# Fitting an antibody to a charged loop on a MarR regulator

How can an antibody grip a loop where acidic and basic side chains sit side by side? A charge that attracts one residue may repel the next. This site, on a MarR family transcriptional regulator from Paenibacillus, also includes two strands and a partly hydrophobic stretch of helix.

Target: MPDNAFIVELSNYFRTIVAHLTKEWNKRMVDNLNFTQTKMLSLLDANGPMKASRLAEELCMTSGALTGIADKLIASDHIVRERDENDRRVVYVRITEKGRRALKEVRVRQKETLSLVFQNLSPEDEAHLRRIFKKVMSALEQRQKE

Starting antibody Fv: VH: DVQLQESGPSLVKPSQTLSLTCSVTGDSVTSKGWSWIRKFPGNRLEYMGFVSHDGDADYNPSLKSRISITRDTSKNQYYLDLNSVTTEDTATYYCANGNLSYWGQGTLVTVSA VL: DIVLTQSPATLSVTPGNSVSLSCRASQSIAKNLHWYQQKSHESPRLLIKYSSIRNSGIPSRFSGSGSGTDFTLSINSVETEDFGMYFCQQDYDYVDTFGGGTKLEIK

Backbone model:
Amino acid sequence: MPDNAFIVELSNYFRTIVAHLTKEWNKRMVDNLNFTQTKMLSLLDANGPMKASRLAEELCMTSGALTGIADKLIASDHIVRERDENDRRVVYVRITEKGRRALKEVRVRQKETLSLVFQNLSPEDEAHLRRIFKKVMSALEQRQKE
Amino acid sequence: DVQLQESGPSLVKPSQTLSLTCSVTGDSVTSKGWSWIRKFPGNRLEYMGFVSHDGDADYNPSLKSRISITRDTSKNQYYLDLNSVTTEDTATYYCANGNLSYWGQGTLVTVSA
Amino acid sequence: DIVLTQSPATLSVTPGNSVSLSCRASQSIAKNLHWYQQKSHESPRLLIKYSSIRNSGIPSRFSGSGSGTDFTLSINSVETEDFGMYFCQQDYDYVDTFGGGTKLEIK
Repeated sequence: MPDNAFIVELSNYFRTIVAHLTKEWNKRMVDNLNFTQTKMLSLLDANGPMKASRLAEELCMTSGALTGIADKLIASDHIVRERDENDRRVVYVRITEKGRRALKEVRVRQKETLSLVFQNLSPEDEAHLRRIFKKVMSALEQRQKE
Repeated sequence: DVQLQESGPSLVKPSQTLSLTCSVTGDSVTSKGWSWIRKFPGNRLEYMGFVSHDGDADYNPSLKSRISITRDTSKNQYYLDLNSVTTEDTATYYCANGNLSYWGQGTLVTVSA
Repeated sequence: DIVLTQSPATLSVTPGNSVSLSCRASQSIAKNLHWYQQKSHESPRLLIKYSSIRNSGIPSRFSGSGSGTDFTLSINSVETEDFGMYFCQQDYDYVDTFGGGTKLEIK
């Protein structure tokens, strides 16, 4: 059982690390894509074209909020909005080649951001960190099943 | 390749029902959605409605009380019925695929006493 | 309904010159704007889809641009076979609507 002083210390470290990562992410935004827009591109890249209603569900947002975010991505040519040829009441959203290139660059920037923040870790430190985080993640996953 | 051919009367009297057929070749009428569009004298185009790949239909609200779009899968055809026509329904009628990327030749229907 | 307003209604041009046709939507339609050509006694021919994408087989002298409410079809070095009617169409919202057309004619 970790003591209270350790818990407070760890909490402060975690908060500081997250704040720093967020700051570095904002400096390196690809095409001014925010987190939600990046998640949308990632879903479309992974799943192919998606109905607008399903995309809203996956992103946990209303249809109106999705429309606003999607329209900005359409204006910047990262996605396209198409009517289903089989049922014109249905709208699909599809990632473009520009969207895929932006997503690839986002993934590179994420790696660069993490590398800058954790640049002084030795390979041994990395191995310990991986082991420790796997333990924490397993405990969290087990708690969510309950 | 897909071909669309409109057929039906060229002259219809006011108050009657205008009935047109679109024959689909090179594709199944059940494989995608199909549309009807008309062009009035003076070059105004109006989207009329469609029938979906599963047979459900949806219509332009301006026509909703008078229009029916149906299909016959055994004949590979879909149909337009427009009730209670007036001289204002005189137009060239086109069938087209769901995304309007290709159209039939069109058929002129004149509504006149 | 989303109203599409095309201008000018008629455009006279000498072959070899370049022209631009305008389509304005009554509300944002993102890039869901398509351009058609219709010559006398022919059916409409899709030229440009989604504002800027040339349909297969369309000559490179045709190009489209715009997003939101203002859209342009450009014809670089007009040829004699280009004369006829040009329509814009939106499919952002069901039901689709069309513009009133621009007649391109020889000067």

All structures and binding outcomes here are computed, not measured. Numbering runs sequentially along each chain, and binder residues are marked heavy or light. Each round mutates the reference, the best design so far.

## Round 1

Where does heavy S52R/G98N stand against the reference in predicted binding?

Prediction: Ahead, and both mutations carry forward. In CDR-H2, heavy Ser52 only rests against target Asp87; arginine adds a salt bridge, despite lying near target Arg89. In CDR-H3, heavy Asn98 keeps glycine's backbone hydrogen bond to target Arg88 and adds bonds to the backbone of target Glu85 and Asn86. Either mutation could explain the gain.

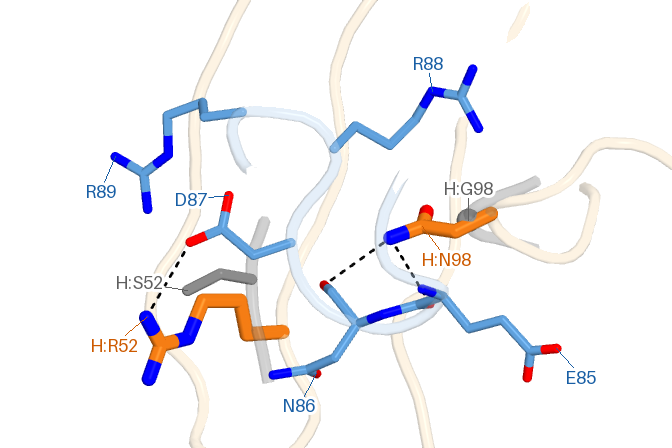
Heavy S52R/G98N beside target Glu85 through Arg89, with old side chains gray, new ones orange and target residues blue. Each close-up shows one of several predicted models, with close polar atoms joined by dashes; the text counts only contacts that most of the models share.

## Round 2

Would heavy D56G/light D96Q hurt the modelled grip?

Prediction: Yes, severely, leaving no reliable pose. Heavy Asp56 (CDR-H2) pairs with target Arg89, and light Asp96 (CDR-L3) with target Arg88. Neutral replacements cannot form these salt bridges, which probably explains the loss.

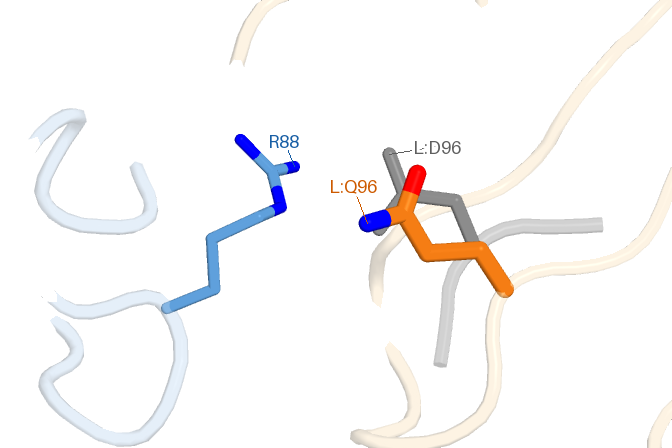
Light D96Q beside target Arg88.

## Round 3

Does heavy G33R/light D91E raise, lower or preserve predicted binding?

Prediction: Lowers it sharply, and the placement becomes uncertain. Heavy Gly33 (CDR-H1) hydrogen-bonds to target Glu85, backbone to backbone. Light Asp91 (CDR-L3) contacts target Arg83 and pairs with target Arg88. Arginine may crowd the close backbone approach, or the longer glutamate may misplace its charge.

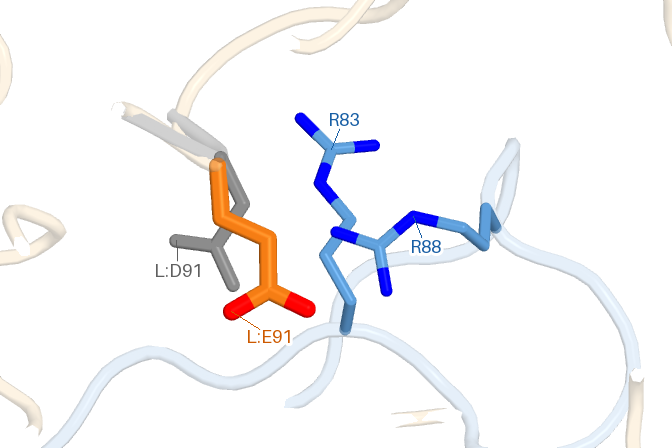
Light D91E overlaid on the earlier pose, with target Arg83 and Arg88.

## Round 4

Is heavy D58E/light Y92K expected to hold the target more firmly?

Prediction: No, far less firmly, with no dependable complex. Heavy Asp58 (CDR-H2) forms a salt bridge with target Arg89. Light Tyr92 (CDR-L3) lies against target Arg81 and hydrogen-bonds through its backbone to that residue and target Arg83. Lysine may be repelled there, while glutamate's extra length could also matter.

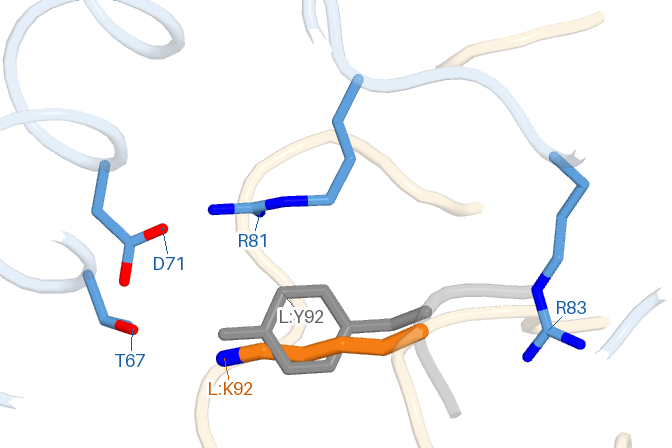
Light Y92K with target Thr67, Asp71, Arg81 and Arg83.

## Round 5

Predicted gain, loss or no change from heavy R52S/light A30V?

Prediction: A large loss, without a trustworthy pose. Serine cannot keep the salt bridge from heavy Arg52 to target Asp87, a plausible cause. Light Ala30 (CDR-L1) touches target Ile74 on the helix, and this pairing cannot isolate the effect of enlarging it.

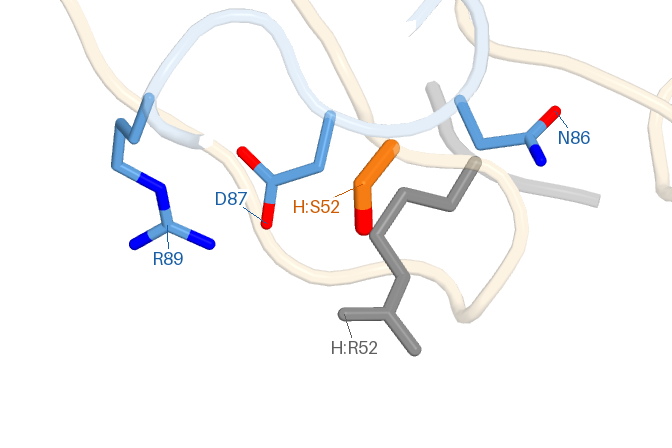
Heavy R52S with target Asn86, Asp87 and Arg89.

## Round 6

How does heavy F50K/light D91Q compare with the reference in modelled binding?

Prediction: Far behind, with no settled placement. Heavy Phe50 (CDR-H2) lies against target Asp87, Arg88 and Arg89. Lysine replaces its flat ring with a positive charge near two arginines, while light Gln91 gives up the charge that pairs with target Arg88. Both plausibly hurt.

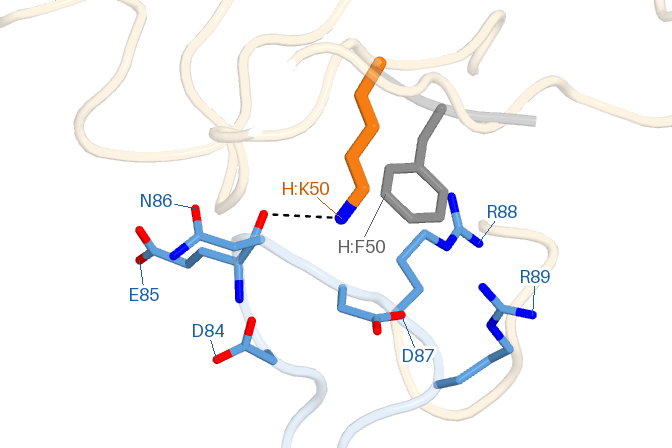
Heavy F50K with target Asp84 through Arg89.

## Round 7

Would heavy N99K/light D93Q weaken predicted binding?

Prediction: No, it improves, and both mutations are kept. Heavy Asn99 (CDR-H3) only grazes target Glu85 and Arg88, whereas lysine settles against Glu85, perhaps helped by opposite charge. Light residue 93 (CDR-L3) merely brushes target Arg83 before and after, so contacts say little about its role.

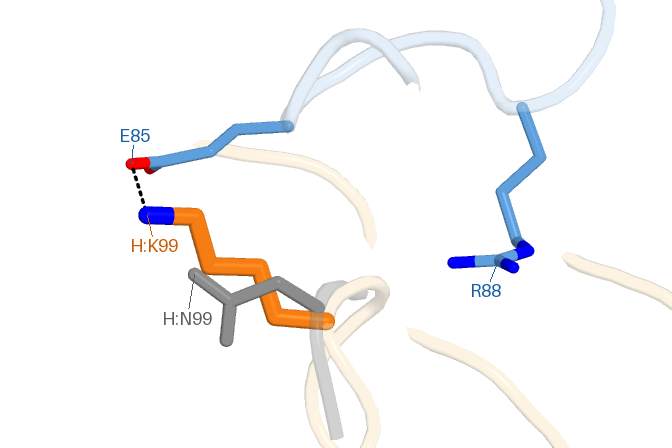
Heavy N99K with target Glu85 and Arg88.

## Round 8

Does heavy R52N/D56S raise, lower or preserve computed binding?

Prediction: Lowers it greatly. Heavy Asn52 hydrogen-bonds to target Asp87 and the backbone of target Arg88, but heavy Ser56 finds no lasting contact. The salt bridges from these positions to target Asp87 and Arg89 both vanish, and neutral hydrogen bonds apparently cannot compensate.

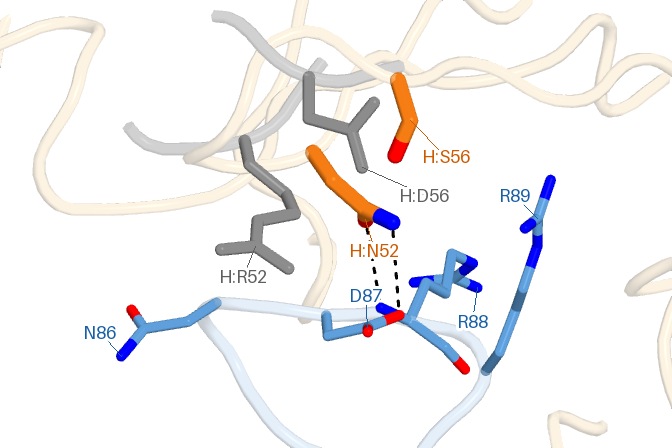
Heavy R52N/D56S with target Asn86 through Arg89.

## Round 9

Does heavy D58N/light N32F leave the target more firmly bound in the model?

Prediction: No, less firmly. Heavy Asn58 still touches target Arg89, but the salt bridges from heavy positions 58 and 56 disappear. In CDR-L1, light Phe32 trades a hydrogen bond to the backbone of target Arg81 for packing against that residue and target Ile74. Light Ala30 and Lys31 lose Ile74, perhaps displaced by the ring.

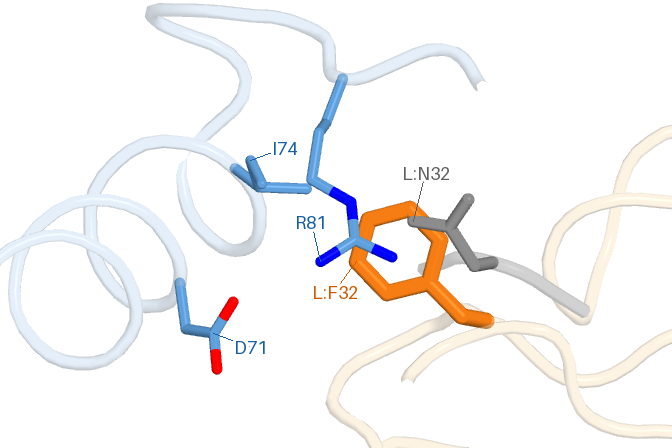
Light N32F with target Asp71, Ile74 and Arg81.

## Round 10

Expected gain, loss or no change from heavy R52Q/light K31G?

Prediction: A steep loss, leaving the pose unresolved. Glutamine lacks the charge that heavy Arg52 offers target Asp87. Glycine removes the side chain of light Lys31 (CDR-L1), which rests on target Ile74 and Ala75 and pairs with target Asp77. Both the loop and helix contacts probably suffer.

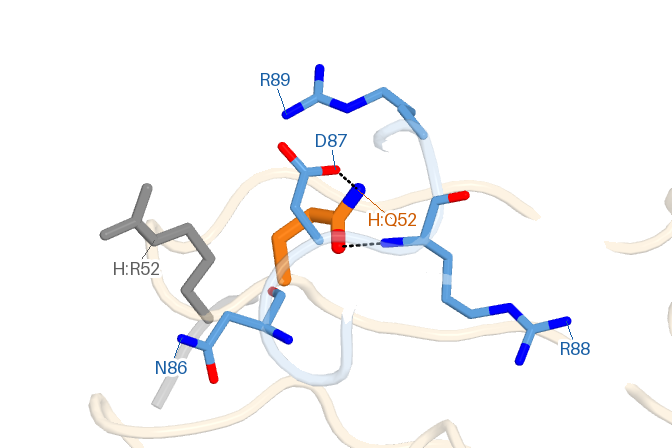
Heavy R52Q with target Asn86 through Arg89.

## Round 11

Where does heavy R52N/light Q93E stand in predicted binding?

Prediction: Behind the reference. Heavy Asn52 offers target Asp87 a hydrogen bond instead of a salt bridge, while light residue 93 still only skims target Arg83. Heavy Asp56 now sits near the like-charged Asp87, and heavy Asp58 loses its bridge to target Arg89. Heavy Arg52 may therefore help balance this acidic cluster.

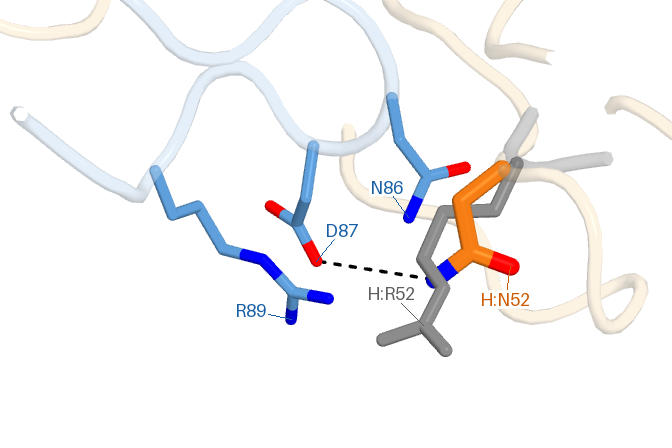
Heavy R52N with target Asn86, Asp87 and Arg89.

## Round 12

Would light A30V/Y50P hurt the computed grip?

Prediction: No, it strengthens it, and this variant becomes the reference. Light Val30 extends alanine's contact with target Ile74 to target Asp71 and Ala75, plausibly covering the helix better. In CDR-L2, light Pro50 gives up tyrosine's contact with target Glu82 and scarcely reaches target Arg81. Heavy Lys99 now pairs with Glu82, perhaps using the vacated space. Valine's presence here suggests that losing heavy Arg52 drove the decline in round 5.

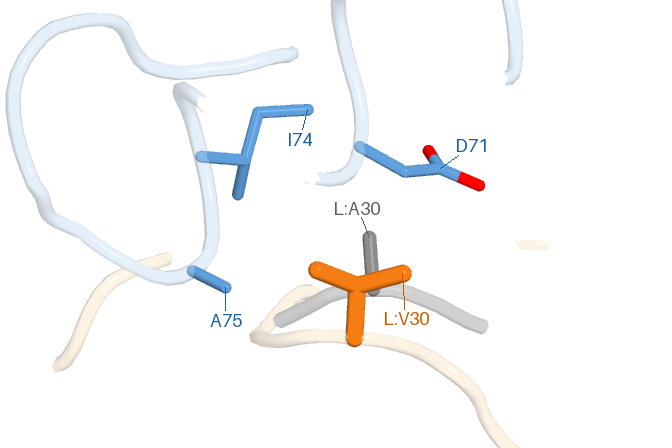
Light A30V with target Asp71, Ile74 and Ala75.

## Round 13

Does heavy F50L/R52G raise, lower or preserve modelled binding?

Prediction: Lowers it drastically, with no credible pose. Leucine lacks the aromatic face that heavy Phe50 presents to target Asp87 through Arg89, and glycine removes the bridge from heavy Arg52 to Asp87. Together they probably leave the loop poorly supported.

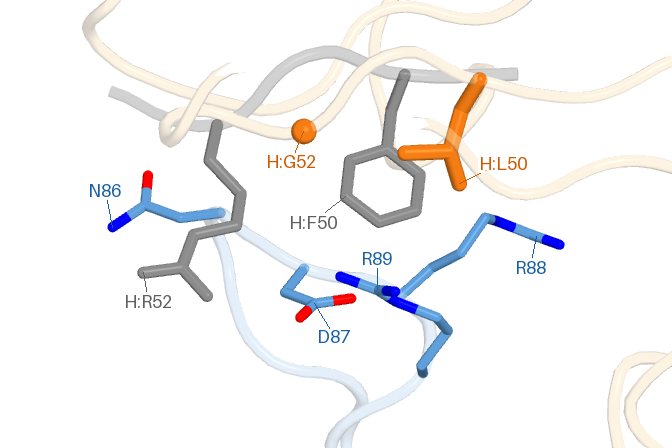
Heavy F50L/R52G with target Asn86 through Arg89.

## Round 14

Is light K31Y/D91R predicted to bind more firmly than the reference?

Prediction: No, much less firmly, and its position is uncertain. Tyrosine cannot reproduce the salt bridge from light Lys31 to target Asp77. Light Asp91 lies against target Arg83, so arginine there probably meets repulsion.

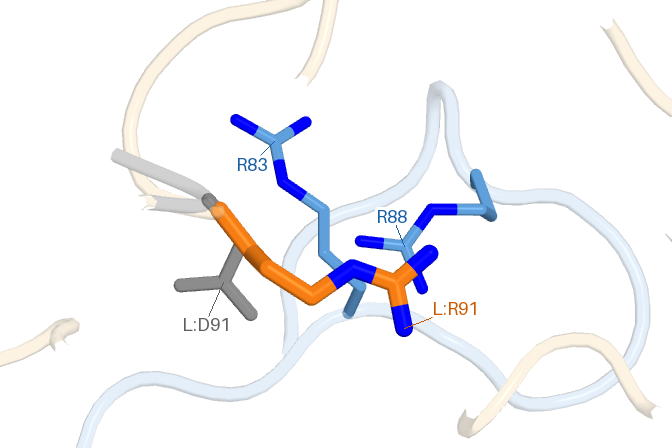
Light D91R overlaid on the earlier pose, with target Arg83 and Arg88.

## What this target wants

The best design comes from round 12 and carries heavy S52R/G98N/N99K and light A30V/Y50P/D93Q. It is predicted to bind far better than the start, with moderate confidence in its interface.

Final design: VH: DVQLQESGPSLVKPSQTLSLTCSVTGDSVTSKGWSWIRKFPGNRLEYMGFVRHDGDADYNPSLKSRISITRDTSKNQYYLDLNSVTTEDTATYYCANNKLSYWGQGTLVTVSA VL: DIVLTQSPATLSVTPGNSVSLSCRASQSIVKNLHWYQQKSHESPRLLIKPSSIRNSGIPSRFSGSGSGTDFTLSINSVETEDFGMYFCQQDYQYVDTFGGGTKLEIK

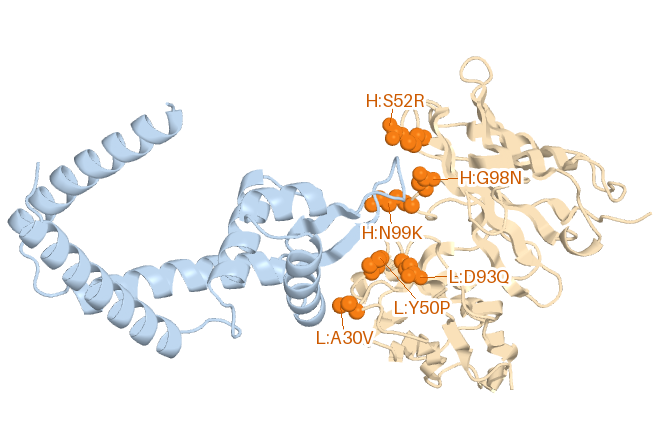
The final complex, with the target pale blue, the binder pale orange and mutated side chains as orange spheres.

Because mutations come in pairs, individual preferences are inferences. On the loop, the predictions favor matching charges one by one: heavy Arg52 for target Asp87, heavy Asp56 and Asp58 for target Arg89, and light Asp96 for target Arg88. They also favor an aromatic ring at heavy 50, glycine at heavy 33 and a hydrogen-bonding asparagine at heavy 98.

Along the strand, they favor heavy Lys99 by target Glu82, with light Asn32, Asp91 and Tyr92 at target Arg81 and Arg83. Around the helix, they favor a compact hydrophobe at light 30 and lysine at light 31 for target Asp77.

They argue against neutralizing salt bridges, lengthening the aspartates at heavy 58 and light 91, and placing positive charges at heavy 50, light 91 or light 92, where target arginines lie close.